# Mutating a minibinder against a DUF1905 domain

The starting design was a 94-residue minibinder that laid a helix and several strands against a DUF1905 domain-containing protein from Alphaproteobacteria.

Target sequence: MTGTYRFASTIWRYPGEAAWRFVTLPEPISREIQLFHPRRAGFGSVKVTAAIGGSEWRTSLFPDKKTGRYLLPIKADVRKKEHLEDGAELEVSLVVPCD

Starting design: DEEEEETFTITYPNGAIARIEFDGDNVRVFVTDPNSSEEVKMTIFYEDGATIIEINLGGRTKRAVYDSELDQEEKFAAARAAAQYVIDYLEENQ

Structure prediction before any mutation:
Amino acid sequence: MTGTYRFASTIWRYPGEAAWRFVTLPEPISREIQLFHPRRAGFGSVKVTAAIGGSEWRTSLFPDKKTGRYLLPIKADVRKKEHLEDGAELEVSLVVPCD
Amino acid sequence: DEEEEETFTITYPNGAIARIEFDGDNVRVFVTDPNSSEEVKMTIFYEDGATIIEINLGGRTKRAVYDSELDQEEKFAAARAAAQYVIDYLEENQ
Repeated sequence: MTGTYRFASTIWRYPGEAAWRFVTLPEPISREIQLFHPRRAGFGSVKVTAAIGGSEWRTSLFPDKKTGRYLLPIKADVRKKEHLEDGAELEVSLVVPCD
Repeated sequence: DEEEEETFTITYPNGAIARIEFDGDNVRVFVTDPNSSEEVKMTIFYEDGATIIEINLGGRTKRAVYDSELDQEEKFAAARAAAQYVIDYLEENQ
């Protein structure tokens, strides 16, 4: 069953010198994905196609057990193209393919 | 050799520690847990169109495979997920 999810969340920078950015999925969205999309890769990751603004790319959601929510990595190319600033609220669309 | 390594340390509430070292395109992860005498080593590397995570655990090697070349953000997120898996395993087998 293919799942489509839309939500708003904040882009944030991982602390340190790396330029890595993530979006943390809202808890309800994370819970629905956990429940309805049991296929996992690696150590609990879920393959998705993500879209922000006019950008669309393939990546994975990675679990963060501390929060019970998924992290979505945001590529540097997408950040530049969409002019995403740290702390900005973004509307994110995800497509989770069928098992 | 002269290539800069970047190291990240994650401390867990139970006292476990994951050290994540980036060395170019390779990632090494070292997990220690206060309830275990063993340091668990993991490596993340790219091979033949796939990113491989290998874990040496209890004298055995476990593998996870991603069907693409992960970028640095993805490799870090994967390393964190793998470290949590190891910590959960060590605590469940106490």

The binder's helix ran across target W20, F22, F62 and P63 toward K65, while its strands helped enclose target W20 and F43. All structures and binding outcomes described here were computed, not measured. Each round mutated the working design, the best found up to that point.

## Round 1: A to Y at position 81

This mutation was predicted to be severely harmful. The binder's helical alanine had rested against target P63, but the variant could not be placed reliably on the target. Tyrosine was probably too large for the space.

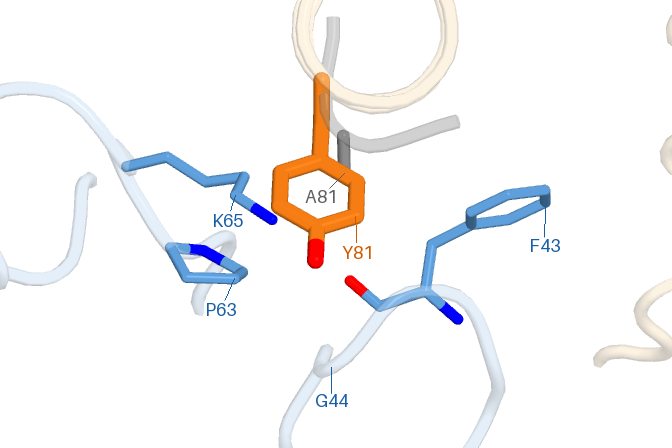
A to Y at position 81 near target F43, P63 and K65, with the old side chain gray, the new one orange and target residues blue. Throughout, dashed lines are the polar contacts of just the one model drawn; the text goes by what most predictions agree on, which may be fewer bonds.

## Round 2: F to W at position 8, D to Y at 67, A to I at 77

Together, these were predicted to be very harmful. Binder F8, on the first strand, had touched target Y14, A18 and W20; loop residue D67 had paired with target K47; and helical A77 had met target F62. All three side chains grew, but with no dependable model of the complex, the cause remained unclear.

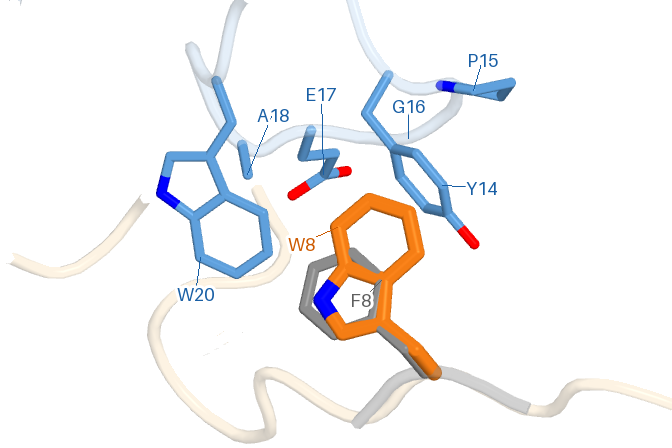
F to W at position 8, overlaid on the earlier pose, near target Y14, A18 and W20.

## Round 3: D to E at position 25, Y to F at 66, F to P at 76

The prediction for this set was also strongly harmful, and its placement was uncertain. Binder D25, in a loop, had lacked a consistent contact, whereas strand residue Y66 had touched target G42 and F62, and F76 had met target Y14, W20 and F22. Proline may have disrupted the helix at 76, though it was not tested alone.

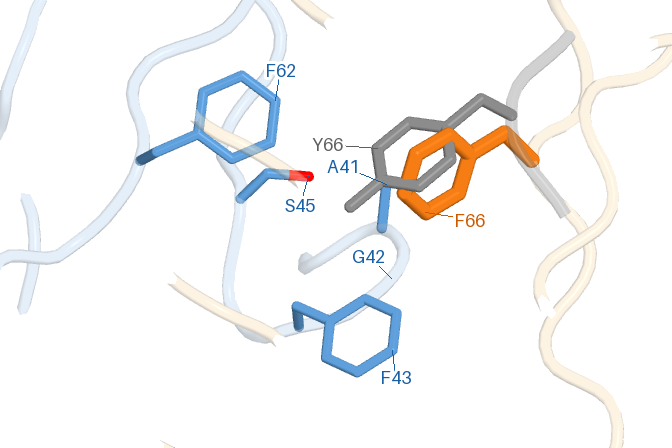
Y to F at position 66 near target G42, S45 and F62.

## Round 4: F to H at position 8, Y to F at 66, E to D at 74

This combination was predicted to be harmful. Binder H8 retained only target W20, while F66 kept its neighbours and added target A41. In the helix, the shorter D74 still hydrogen-bonded to target T59 and touched P73, but no longer reached F62. Poorer coverage of the target's aromatic rings may explain the decline, and the working design stayed unchanged.

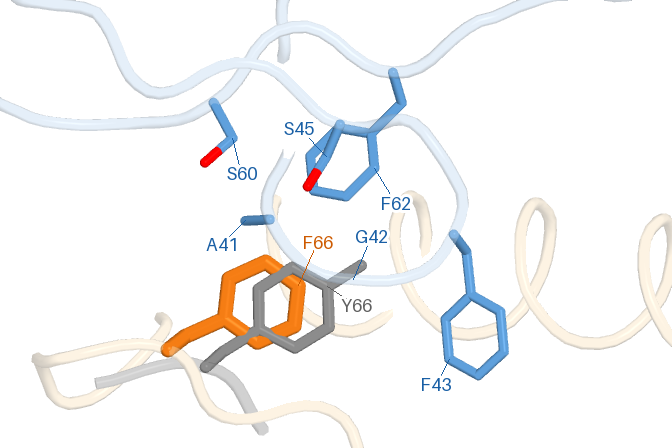
Y to F at position 66 near target A41, G42 and F62.

## Round 5: Q to G at position 84

Glycine was predicted to be very helpful, and this variant became the working design. The helical glutamine had leaned on target K65, which glycine only grazed. However, binder Y12 now touched target K65 and K66, and binder T11 formed a backbone hydrogen bond to K66. Although glycine usually destabilizes helices, removing the side chain apparently let this target loop meet the binder's first strand.

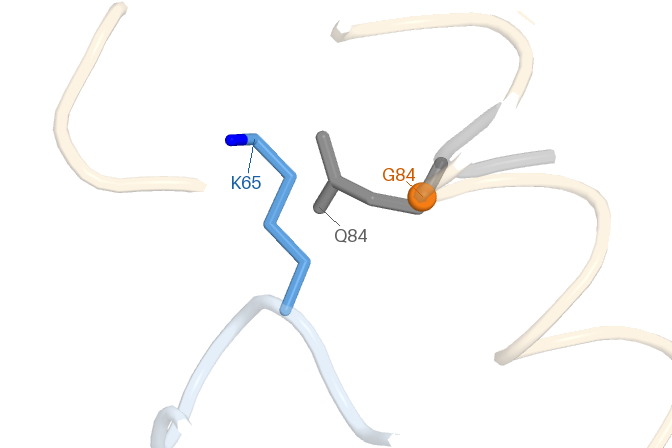
Q to G at position 84 beside target K65.

## Round 6: E to Y at position 6, R to I at 80, A to V at 82

These mutations were predicted to be helpful, and all three were carried forward. On the first strand, binder Y6 reached target E17, A18 and W20, where glutamate had made no lasting contact. In the helix, I80 gave up arginine's salt bridge to target D64 but lay against D64 and L71, while V82 continued to touch target F43. Binder I10 also met target K66. Added nonpolar contact plausibly helped, but no single mutation could be credited.

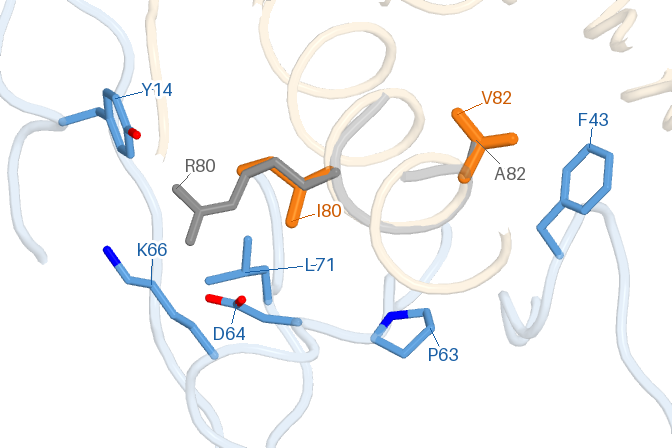
R to I at position 80 and A to V at 82 near target F43, D64 and L71.

## Round 7: F to V at position 76

Valine was predicted to be harmless, but brought no gain and was not kept. It lost target Y14 while retaining W20 and F22, suggesting that a smaller hydrophobic group sufficed at this helix position.

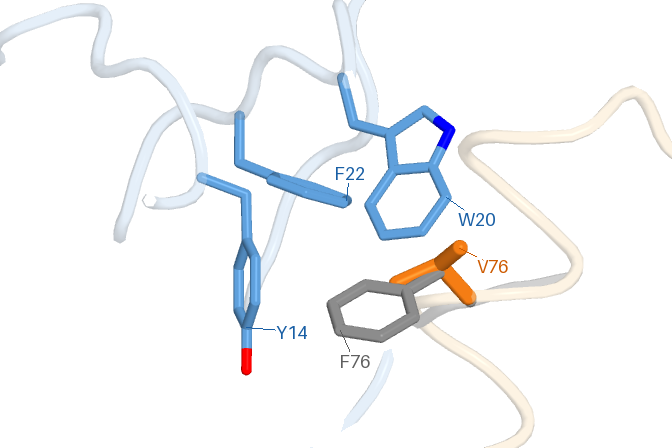
F to V at position 76 near target Y14, W20 and F22.

## Round 8: G to D at position 84

The prediction marked aspartate as highly harmful. It touched target K65 and hydrogen-bonded to its backbone, but brought a negative charge close to target D64. Binder I10 and T11 also lost target K66. Repulsion probably compounded the cost of refilling the space glycine had opened.

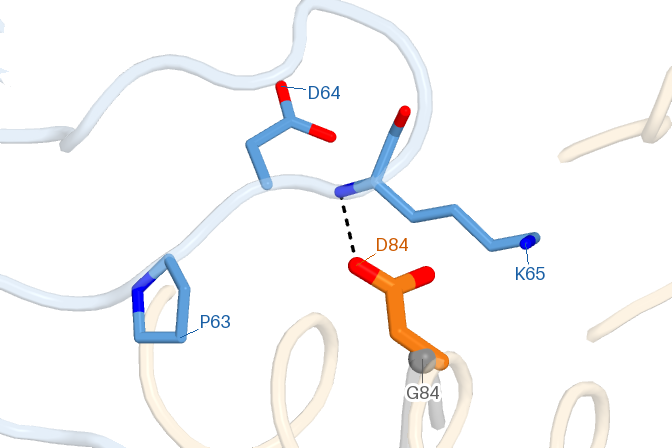
G to D at position 84 near target D64 and K65.

## Round 9: A to I at position 77

On its own, this mutation was predicted to be very harmful. Isoleucine added target F22 and L71 to alanine's contact with F62, while binder Y66 lost a hydrogen bond to target S45. Despite the extra contacts, its branched side chain may have kept the helix from seating properly.

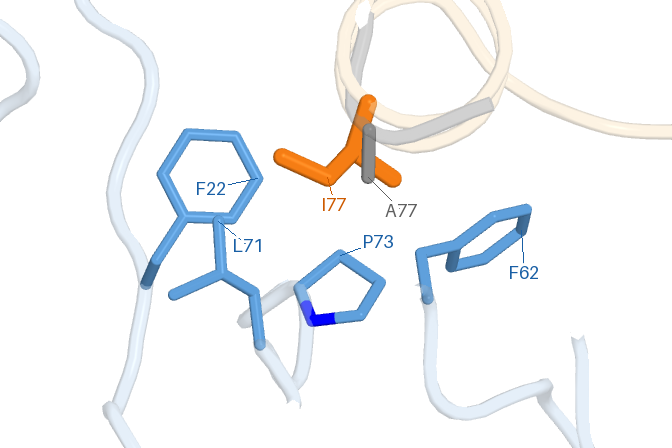
A to I at position 77 near target F22, F62 and L71.

## Round 10: D to Y at position 88

Tyrosine proved harmful in the prediction. It still touched target K65 from the helix but could not replace aspartate's salt bridge, and binder I10 and Y12 lost target K66 and K65, respectively. The negative charge had probably helped hold that lysine-bearing loop.

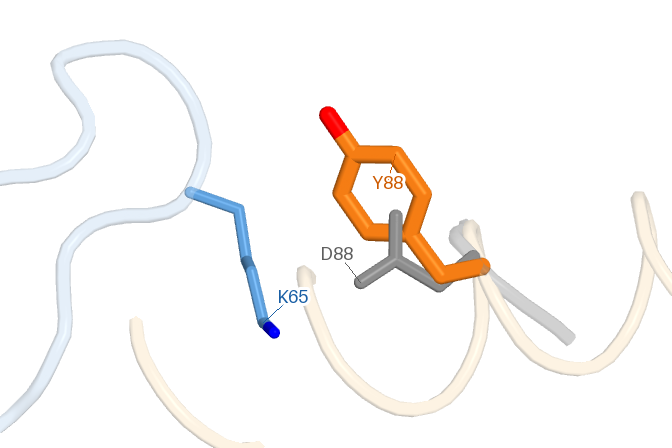
D to Y at position 88 beside target K65.

## Round 11: I to E at position 87

This helix mutation was predicted to be harmless and was not adopted. Like isoleucine, glutamate lay against target K65, forming no salt bridge. Binder T11 lost its hydrogen bond to target K66, suggesting that this bond alone was not decisive.

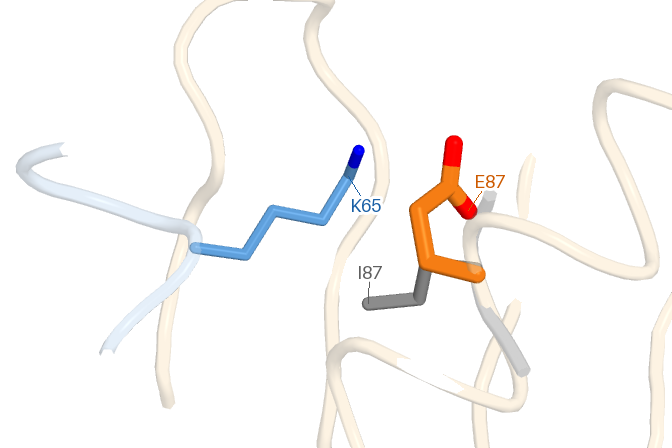
I to E at position 87 beside target K65.

## Round 12: Y to H at position 66, Y to I at 85, D to A at 88

A strongly harmful effect was predicted for this trio. Binder Y66 had hydrogen-bonded to target S45 and the G42 backbone and touched F62; histidine met only target A41 and F43. Helical I85 kept target F43, but A88 gave up the salt bridge to target K65. Either loss of polar bonding could have contributed.

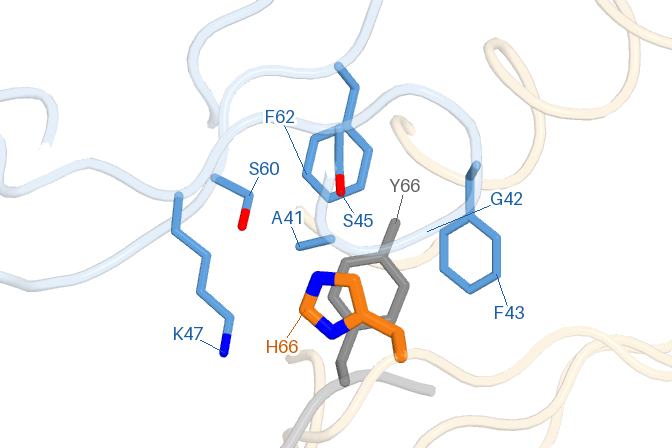
Y to H at position 66 near target G42, F43, S45 and F62.

## Round 13: D to Y at position 67

Tested alone, this loop mutation was predicted to be harmless, leaving the working design in place. Tyrosine exchanged the salt bridge to target K47 for packing against K47, R58 and T59, which apparently compensated.

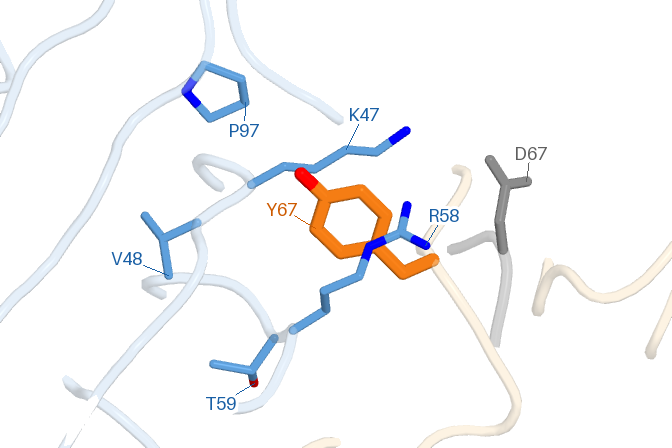
D to Y at position 67, with the old binder overlaid on the new pose, near target K47, R58 and T59.

## Round 14: E to W at position 74, A to I at 77, V to L at 82

These helix mutations were predicted to be severely harmful, and no trustworthy pose emerged. The original side chains had contacted target T59, F62, P73 and F43. Isoleucine at 77 had already fared badly alone, so the effects of the other two remained unknown.

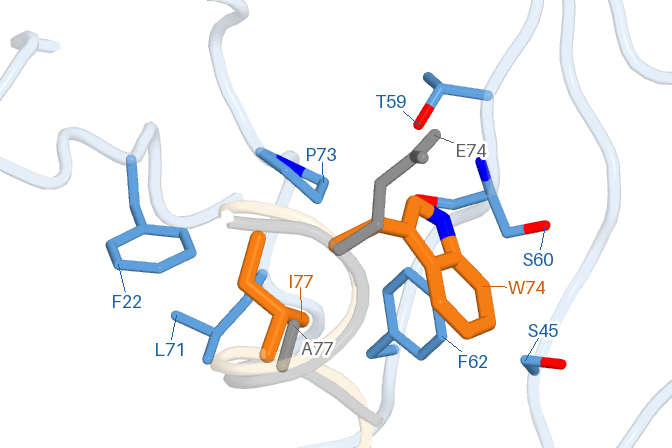
E to W at position 74 and A to I at 77, overlaid on the earlier pose, near target T59, F62 and P73.

## Round 15: I to W at position 55

Tryptophan on the fifth strand was predicted to be harmful. Isoleucine had packed against target F43, whereas tryptophan merely brushed G42. Binder K62 also lost target F43, although binder Y66 and A78 gained it, suggesting that the bulky ring rearranged the pocket.

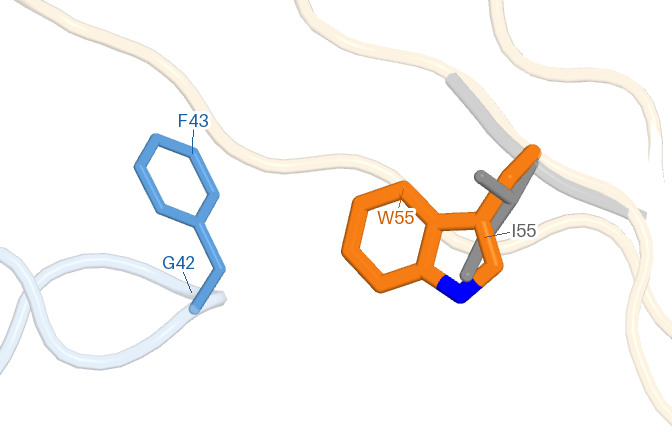
I to W at position 55 near target G42 and F43.

## Round 16: V to W at position 82

The predicted effect was harmful. Tryptophan kept valine's contact with target F43, but binder I53 lost that residue and binder A64 lost target G42. A site that accommodated alanine and valine was probably crowded by the larger ring.

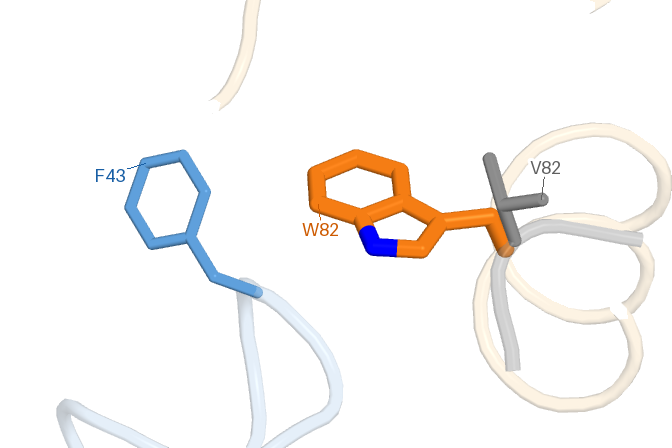
V to W at position 82 beside target F43.

## The final design and the target's preferences

The best design came from round 6, combining Q to G at position 84 with E to Y at 6, R to I at 80 and A to V at 82. It was predicted to bind far better than the starting design, with a confidently modelled interface.

Final design: DEEEEYTFTITYPNGAIARIEFDGDNVRVFVTDPNSSEEVKMTIFYEDGATIIEINLGGRTKRAVYDSELDQEEKFAAAIAVAGYVIDYLEENQ

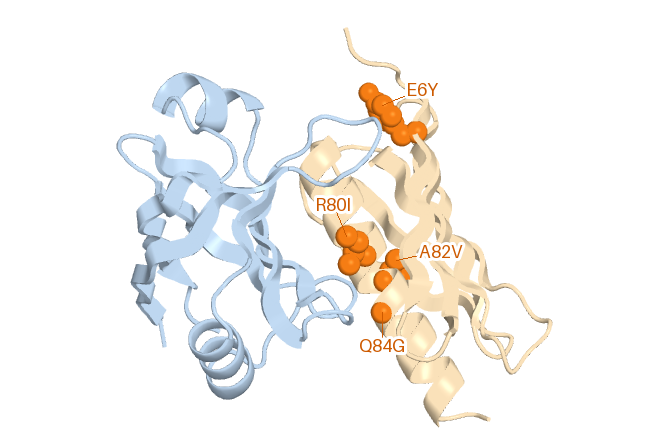
The final complex, with the target pale blue, the binder pale orange and mutated side chains as orange spheres.

The predictions favored hydrophobic cover for the target's aromatic residues. Binder Y6, F8, F22 and F76 surrounded target W20, with valine also sufficient at 76. Binder I53, I55, V82 and Y85 enclosed target F43, while small alanines at 77 and 81 fitted against target F62 and P63, with I80 nearby on target L71.

Among polar contacts, the favored design retained binder Y66 bonding to target G42 and S45, binder E74 to target T59, and binder D88 to target K65. Glycine at 84, which appeared to make room for the target's K65–K66 loop, gave the clearest predicted gain, whereas positions 67 and 87 tolerated a change of charge. The predictions argued against larger side chains at 77 and 81, tryptophan at 55 or 82, losing the acid at 88, and placing one at 84 beside target D64.